Nanobody design against PqqD: a trial-by-trial account

A histidine on a helix is the most distinctive residue of this site. Around it lie a lysine and several hydrophobic side chains, and alongside runs an aromatic-rich strand with an exposed edge. The target is the coenzyme PQQ synthesis protein D (PqqD) from Thermoactinomycetaceae, and the binder is a nanobody. Structures and outcomes alike are computed: each effect is read from a modelled complex and how well its interface scores, not from an experiment. Whether any of these designs really binds is unknown.

Target sequence, PqqD: MKLALPDHVQISEVDGKYVLLDCRGNFFYTVSQSGAEFIEQVRQHGDMRRAIEKISMDHLVLFERVQDEMTSFADHLIQKGLLIKT

Starting nanobody sequence: QVQLVQSGGGLVQAGGSLRLSCAASVRTSSFDGMGWYRQAPGKQRELVADISLGGLETYADSGKGRFTISRDNAKNTVYLQMNRLKPEDTAVYYCHAESYKRPGLDAWGQGTQVTVSS

Co-folded model of the target and the binder:
Amino acid sequence: MKLALPDHVQISEVDGKYVLLDCRGNFFYTVSQSGAEFIEQVRQHGDMRRAIEKISMDHLVLFERVQDEMTSFADHLIQKGLLIKT
Amino acid sequence: QVQLVQSGGGLVQAGGSLRLSCAASVRTSSFDGMGWYRQAPGKQRELVADISLGGLETYADSGKGRFTISRDNAKNTVYLQMNRLKPEDTAVYYCHAESYKRPGLDAWGQGTQVTVSS
Repeated sequence: MKLALPDHVQISEVDGKYVLLDCRGNFFYTVSQSGAEFIEQVRQHGDMRRAIEKISMDHLVLFERVQDEMTSFADHLIQKGLLIKT
Repeated sequence: QVQLVQSGGGLVQAGGSLRLSCAASVRTSSFDGMGWYRQAPGKQRELVADISLGGLETYADSGKGRFTISRDNAKNTVYLQMNRLKPEDTAVYYCHAESYKRPGLDAWGQGTQVTVSS
């Protein structure tokens, strides 16, 4: 699956936390460290499977567990307009 | 039917803090998201904060830097910590749980009054 970060969404680190900024909306979002790593992978290459593989390897966690968590995370981002399928 | 039972709230002076609790009758992992809305008299219900199953936290600008949402899966409970409260935060606060993939799991709590005096 290919994913992209919309042009109106930015990620930054503020006070040791990772924040998604939606320039269109009246909301801001915080994400976990693994969530930020996932978004950075998507920004770089857009490949969901590659992102999951890297997180699994970097944290020594089974691919299937990372896949379950990141699929749920990606679904929530899509529902909120913070991520798009391409 | 899913039930959400709220606790916390009440009267507090400006600058004070409150913690709202919302206990679910099923595991909190059954929902794609849980969170808090508020409604002041004569205004539309508005999202305050929510937390998704995957750990995405969403906050309205009105509570920026003052409100923190958290989830305790062992207790099937979601919390909203509200610090540096302002009179403008006075409202009825409602817990909400939603499922994007299982229609009919959406539920609302009974509401709790938060009153912030100046």

Numbering is sequential along each chain, not an antibody scheme. The histidine is His76 of PqqD; the strand is Phe27 to Val31. In the starting model, nanobody Tyr59 and Glu57 (CDR2) pair backbone to backbone with PqqD Phe28 and Thr30, and framework Asp61 does so with Asn26. Leu56 (CDR2) covers Tyr29, Phe73, His76, Leu77 and Lys80, while Asp50 forms a salt bridge with Lys80. Tyr100 (CDR3) rests against His76 and Gln79.

Each trial changes the parent sequence, the best design so far. A trial that ranks higher becomes the new parent sequence; otherwise its swaps are dropped.

1. This trial makes two CDR3 swaps, p.Tyr100Arg and p.Arg102Ser. Together they are predicted to strengthen binding, and both are carried forward. Tyr100 loses its packing on PqqD His76 and Gln79, and Arg100 only grazes Asp75. Position 102 has no steady target contact before or after. Elsewhere, nanobody Thr58 gains a hydrogen bond to PqqD Lys80. These contacts do not clearly explain the gain.

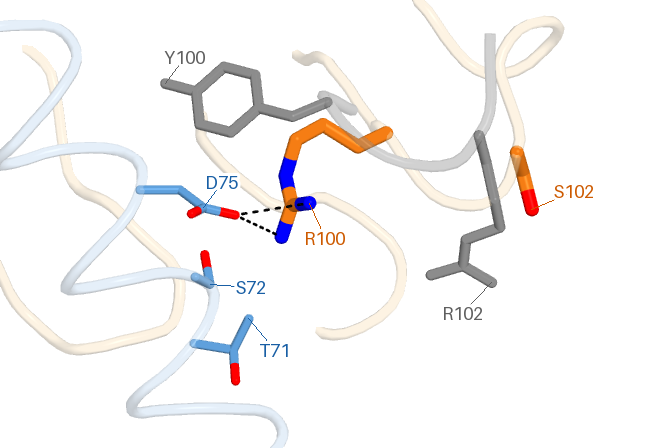
Nanobody p.Tyr100Arg and p.Arg102Ser near PqqD Thr71, Ser72 and Asp75, with the old side chains gray, the new ones orange and the target blue. Only one of the repeated predictions is pictured each time, with dashes for its possible hydrogen bonds; the discussion ignores those that don't recur across predictions.

2. Three CDR2 swaps come together: p.Gly55Phe, p.Thr58Leu and p.Tyr59Leu. The predicted effect is strongly negative, and the parent sequence stays. Gly55 sits lightly by PqqD Thr30, Val31 and Ser32; Thr58 packs on Phe27 and Tyr29 and bonds to Lys80; Tyr59 pairs with and covers Phe28. The variant has no reliable modelled pose, so its new contacts are unknown. Leucine at 58 cannot make the side-chain hydrogen bonds threonine can, which may contribute.

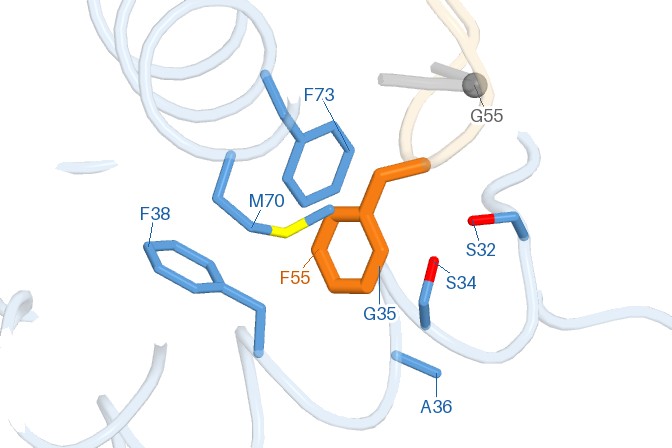
Nanobody p.Gly55Phe beside PqqD Ser32, Ser34, Phe38 and Phe73.

3. Here the swaps are p.Asp50Thr, p.Ser52Met and p.Leu56Ile, all in CDR2. The set is far inferior by the score and is not kept. Asp50 holds the salt bridge to PqqD Lys80, Ser52 packs on His76, and Leu56 spans the helix and Tyr29. No dependable pose emerges for the variant. Threonine carries no charge to pair with the lysine, a plausible part of the loss, though the three swaps cannot be separated.

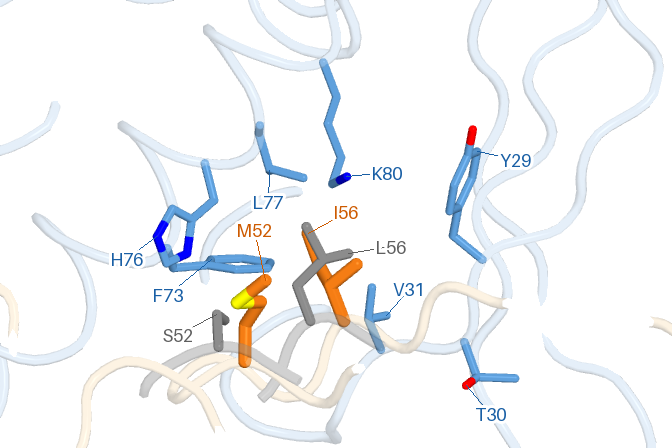
Nanobody p.Leu56Ile and p.Ser52Met among PqqD Tyr29, Phe73, His76 and Lys80.

4. The next set is p.Asp50Tyr, p.Ser52Asp and p.Tyr59Val. It is expected to hurt binding badly, so the parent sequence is unchanged. The parent contacts at stake are the salt bridge from Asp50 to PqqD Lys80, Ser52 against His76, and Tyr59 on Phe28. The model does not place the variant with confidence. Valine is smaller than tyrosine and has no aromatic ring, so it probably covers Phe28 less well.

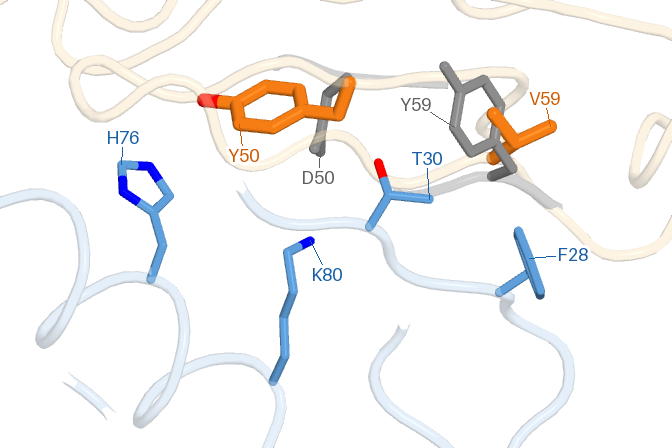
Nanobody p.Tyr59Val and p.Asp50Tyr near PqqD Phe28, Thr30, His76 and Lys80.

5. One CDR2 swap, p.Leu56Tyr, joins one in CDR3, p.Arg100Asn. A large predicted loss follows, and neither is carried forward. Leu56 is in close contact with PqqD Tyr29, Phe73, His76, Leu77 and Lys80, whereas Arg100 merely brushes Asp75. With the variant's pose uncertain, the fault cannot be assigned. Tyrosine's greater bulk may be hard to fit in so crowded a spot.

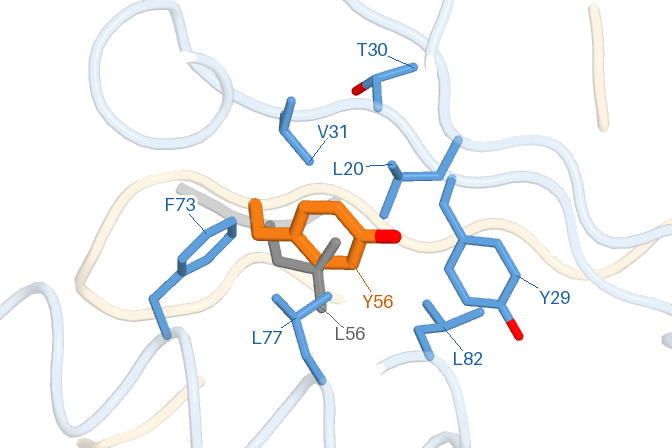
Nanobody p.Leu56Tyr near PqqD Tyr29, Val31, Phe73 and Leu77.

6. CDR1 changes with CDR2 in p.Asp32Tyr, p.Leu53Met and p.Leu56Ile. The combination is predicted to weaken binding severely; the parent sequence remains. Asp32 lies at the margin of PqqD Ser72 and His76, Leu53 packs on Ser72, and Leu56 makes the broad hydrophobic contact. No trustworthy pose is available. Isoleucine is as greasy as leucine but branches closer to the backbone, so shape rather than polarity may matter at 56.

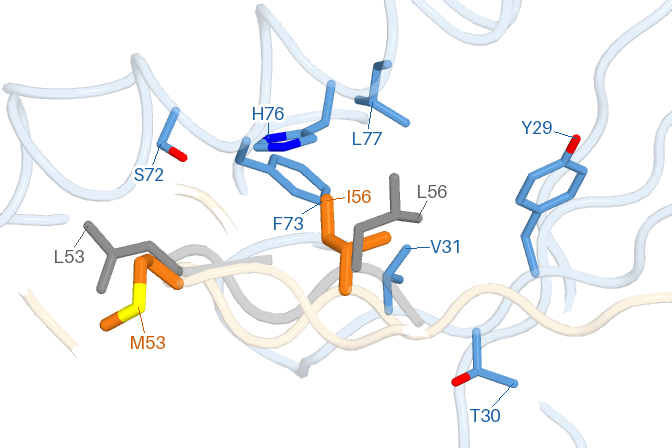
Nanobody p.Leu56Ile and p.Leu53Met near PqqD Tyr29, Ser72, Phe73 and His76.

7. The swaps p.Ser52Gly, p.Glu57Tyr and p.Thr58Ser all fall in CDR2. By the score this design is much inferior, and it is set aside. In the parent sequence, Ser52 touches PqqD His76, Glu57 bonds to Thr30 through its backbone and again beyond that pairing, and Thr58 packs on Phe27 and Tyr29 while bonding to Lys80. The new arrangement is unresolved. Serine keeps threonine's hydroxyl but lacks its methyl, which may cost some packing.

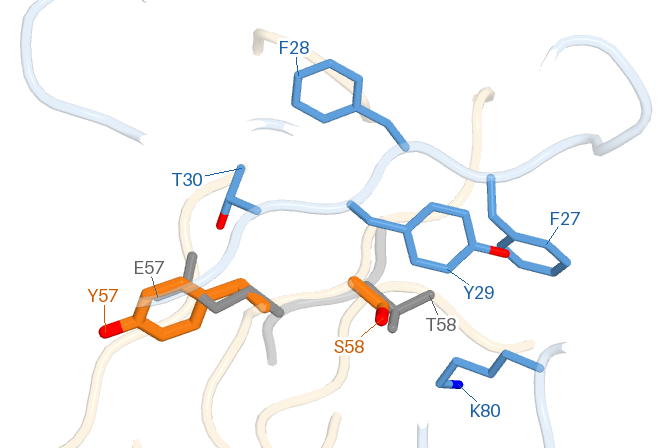
Nanobody p.Thr58Ser and p.Glu57Tyr near PqqD Phe27, Tyr29, Thr30 and Lys80.

8. This pair is p.Asp32Leu in CDR1 and p.Leu56Lys in CDR2. It is expected to hurt binding by a wide margin, and the parent sequence stands. Asp32 has only slight contact with PqqD Ser72 and His76, but Leu56 lies against Tyr29, Phe73, His76, Leu77 and Lys80. The variant's pose cannot be relied on. A likely problem is lysine's positive charge, placed among hydrophobic groups and near another lysine.

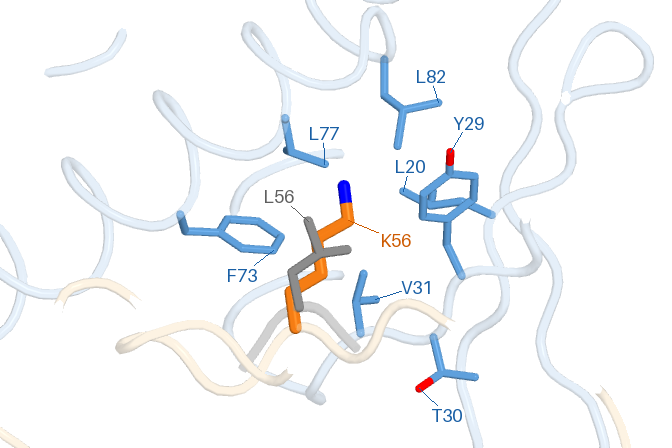
Nanobody p.Leu56Lys near PqqD Tyr29, Val31, Phe73 and Leu77.

9. Three swaps are combined: p.Asp32Ala in CDR1, with p.Gly54Leu and p.Tyr59Arg in CDR2. The predicted effect is negative, and large; none is retained. Asp32 and Gly54 both sit loosely near the helix, Gly54 by PqqD Ser32, Glu69, Ser72 and Phe73. Tyr59 is the firmer contact, on Phe28. The model gives no clear picture of the replacements, but exchanging an aromatic ring for a charged chain beside Phe28 is a plausible cost.

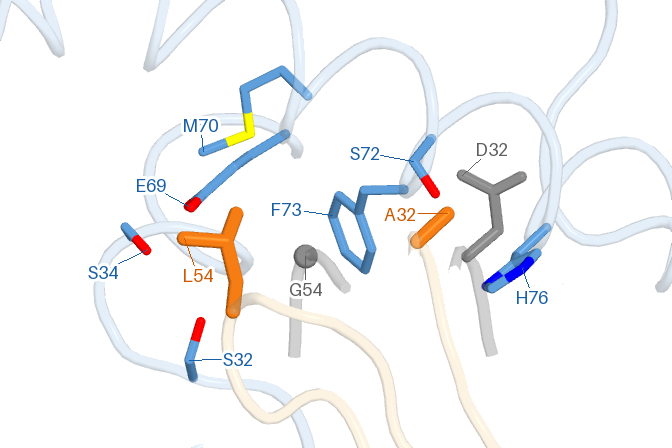
Nanobody p.Gly54Leu and p.Asp32Ala near PqqD Ser32, Glu69, Ser72, Phe73 and His76.

10. Two CDR2 swaps are made, p.Ser52Asp and p.Tyr59Glu. They bring a heavy predicted loss, leaving the parent sequence in place. Ser52 packs on PqqD His76, and Tyr59 both pairs with and covers Phe28. The variant cannot be placed confidently. Glutamate offers a negative charge where the parent has an aromatic surface, a probable mismatch with Phe28.

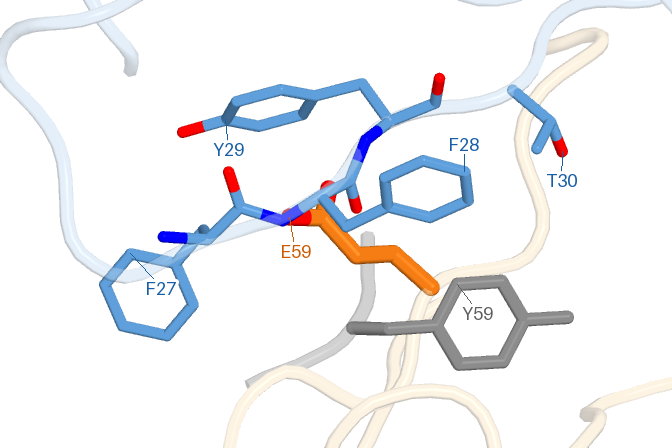
Nanobody p.Tyr59Glu near PqqD Phe27, Phe28, Tyr29 and Thr30.

11. p.Asp32Ser in CDR1 is paired with p.Thr58Tyr in CDR2. The design ranks far below the parent sequence, which is kept. Asp32 is peripheral to PqqD Ser72 and His76; Thr58 sits snugly on Phe27 and Tyr29 with a hydrogen bond to Lys80. Without a firm pose the cause stays open, though tyrosine may simply be too large for threonine's place.

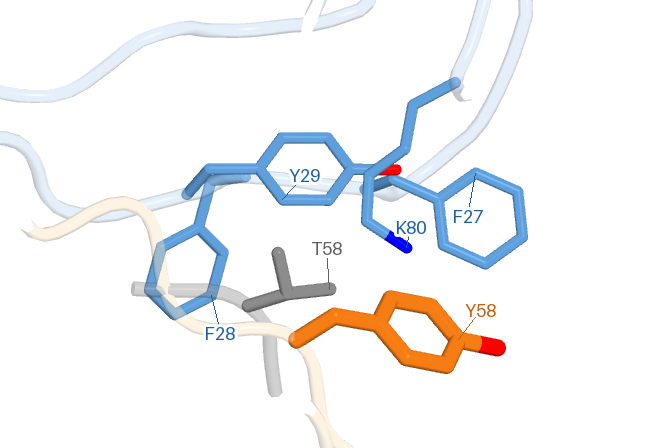
Nanobody p.Thr58Tyr near PqqD Phe27, Phe28, Tyr29 and Lys80.

12. In CDR2, p.Gly54Arg, p.Glu57Asp and p.Tyr59Arg are tried together. Binding is predicted to weaken greatly, and all three are dropped. Gly54 skirts PqqD Ser32, Glu69, Ser72 and Phe73, Glu57 bonds to Thr30, and Tyr59 covers Phe28. The variant's contacts are undetermined. Aspartate keeps glutamate's charge but is shorter, so it may reach Thr30 less well.

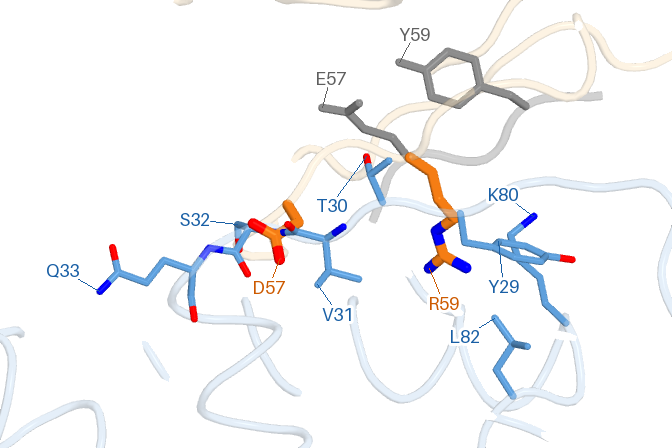
Nanobody p.Tyr59Arg and p.Glu57Asp near PqqD Tyr29, Thr30, Val31 and Lys80.

13. The swaps are p.Gly55Pro and p.Thr58Val in CDR2 and p.Glu98Ser in CDR3. The outcome is a large predicted loss, so the parent sequence carries on. Gly55 lightly meets PqqD Thr30, Val31 and Ser32, Thr58 packs and bonds as before, and Glu98 has no steady target contact. The new pose is not credible enough to read. Valine resembles threonine in shape but lacks the hydroxyl, so losing the bond to Lys80 may matter.

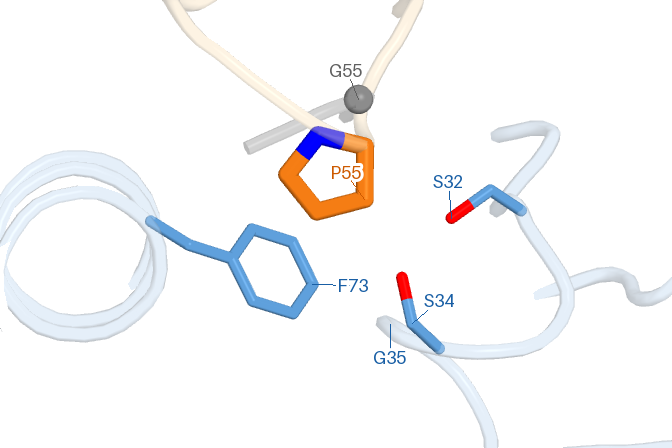
Nanobody p.Gly55Pro near PqqD Ser32, Ser34, Gly35 and Phe73.

14. CDR2 takes p.Leu53Ile, p.Gly55Arg and p.Leu56Phe. This set is far inferior by the score and goes no further. Leu53 packs on PqqD Ser72, Gly55 stays close to the strand's end, and Leu56 makes its wide contact with Tyr29 and the helix. The model leaves the variant's placement in doubt. Phenylalanine is hydrophobic, but its rigid ring may not fit where leucine does.

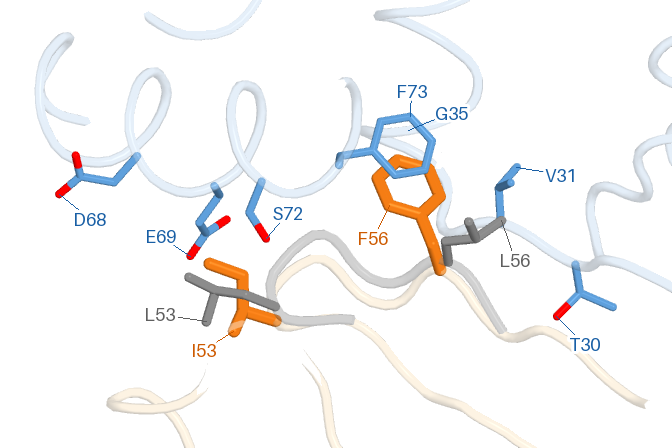
Nanobody p.Leu56Phe and p.Leu53Ile near PqqD Thr30, Val31, Ser72 and Phe73.

15. The swaps are p.Gly54Asp and p.Leu56Met in CDR2 and p.Asp106Glu in CDR3. Together they are expected to help, and all three enter the parent sequence. Asp54 now packs on PqqD Phe73 and hydrogen-bonds to His76, where glycine had only a loose touch. Met56 keeps Tyr29, His76 and Lys80, adds Val31, and gives up Phe73 and Leu77. Position 106 has no steady contact either way. The salt bridge from Asp50 to Lys80, the packing of Ser52 on His76 and the bond from Thr58 to Lys80 all disappear. An acidic, polar partner for His76 may help offset those losses.

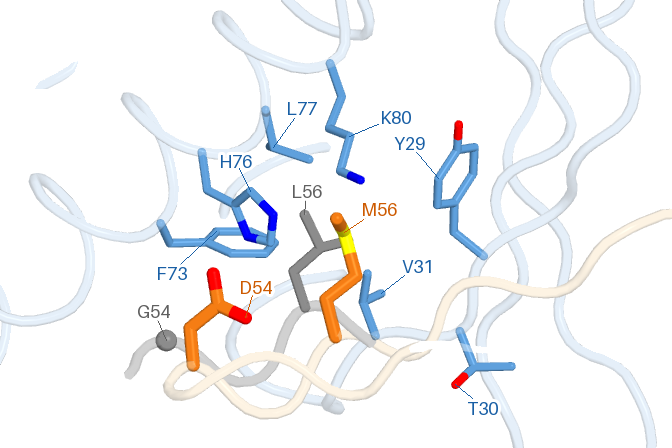
Nanobody p.Leu56Met and p.Gly54Asp near PqqD Tyr29, Val31, Phe73, His76 and Lys80.

16. One swap falls in each CDR: p.Phe31Ile, p.Gly55Ser and p.Glu98Gly. The trial is superior by the score, and its swaps join the parent sequence. Positions 31 and 98 lack steady target contacts before and after, and Ser55 adds only a faint touch on PqqD Ser32 to the one on Thr30. The clearer change is at the unaltered Arg100, which now hydrogen-bonds to Ser72 and packs on His76. Why these swaps would bring that about is not evident from the contacts.

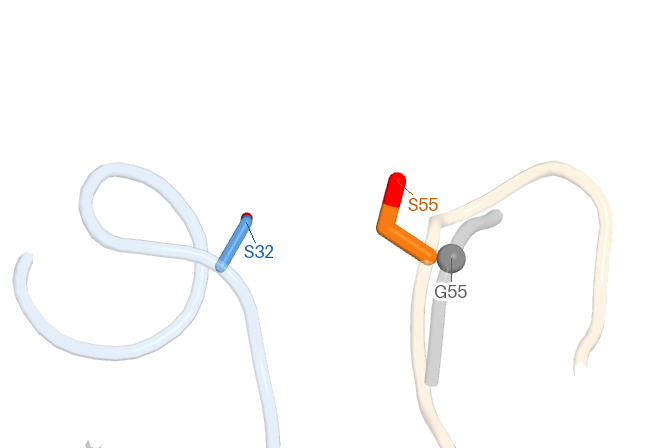
Nanobody p.Gly55Ser near PqqD Ser32.

17. The CDR2 swaps are p.Ser52Leu, p.Ser55Thr and p.Tyr59Phe. They are predicted to weaken binding greatly, and the parent sequence is retained. This time the contacts can be read. Leu52 packs on PqqD Phe73 and His76, Thr55 pairs with Ser32 and packs on Phe73, Phe59 keeps its pairing and packing on Phe28, and Asp50 regains its salt bridge to Lys80. Against this, Asp54 loses both Phe73 and the bond to His76, and Met56 moves off Lys80. Losing the polar contact with His76 may weigh heavily, but the contact changes alone do not settle the result.

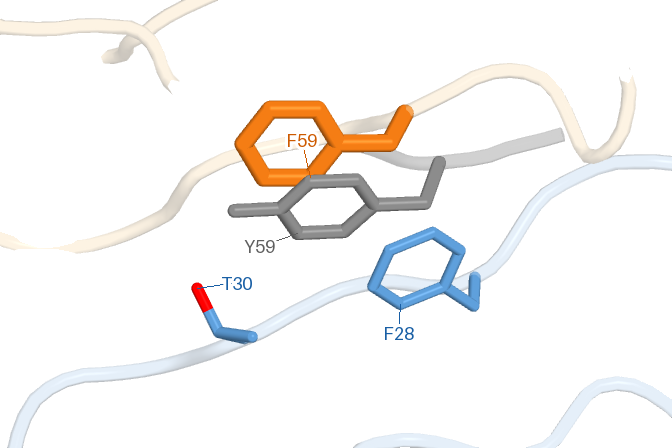
Nanobody p.Tyr59Phe near PqqD Phe28 and Thr30.

The best design overall is the one from trial 16, predicted to be far better than the start. It carries the swaps from trials 1, 15 and 16.

Final nanobody sequence: QVQLVQSGGGLVQAGGSLRLSCAASVRTSSIDGMGWYRQAPGKQRELVADISLDSMETYADSGKGRFTISRDNAKNTVYLQMNRLKPEDTAVYYCHAGSRKSPGLEAWGQGTQVTVSS

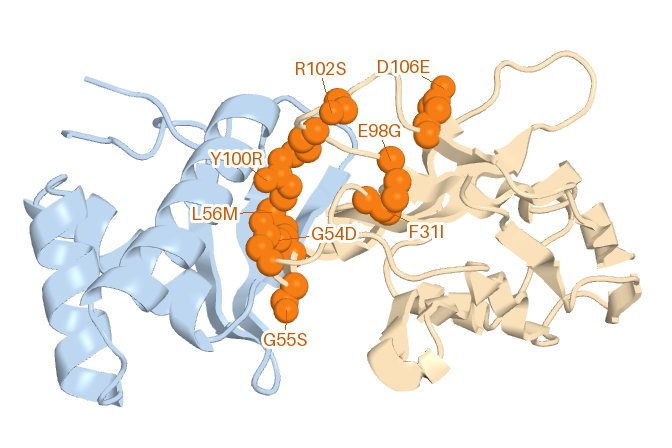
The whole final complex, with PqqD pale blue, the nanobody pale orange and the side chains that differ from the start shown as orange spheres.

What this target wants from a binder

The predictions favor a CDR2 strand paired along the edge of PqqD, with Glu57 on Thr30 and Tyr59 on Phe28, continued by framework Asp61 on Asn26. At 59, keep the tyrosine: every set replacing it fares far worse, even the one where phenylalanine preserves the contacts. At 58, the small, hydroxyl-bearing threonine is favored over leucine, valine, serine or tyrosine. At 56, use a flexible, unbranched hydrophobic chain such as methionine; leucine also serves, while sets with isoleucine, phenylalanine, tyrosine or lysine lose badly.

Near the helix, the best model has an acid at 54 facing His76 and Phe73, and an arginine at 100 reaching Ser72, His76 and Gln79. Leucine or arginine at 54 appears only in losing sets. Position 55 seems to accept glycine or serine, but sets with phenylalanine, proline, arginine or threonine there do poorly. Keeping Ser52 and Asp32 is the cautious choice, since no set that changes either one wins. The salt bridge from Asp50 to Lys80 looks dispensable: it is absent from the best model and present in a much weaker one.

All of this keeps some doubt, because every trial changes several positions at once and no single swap is tested alone.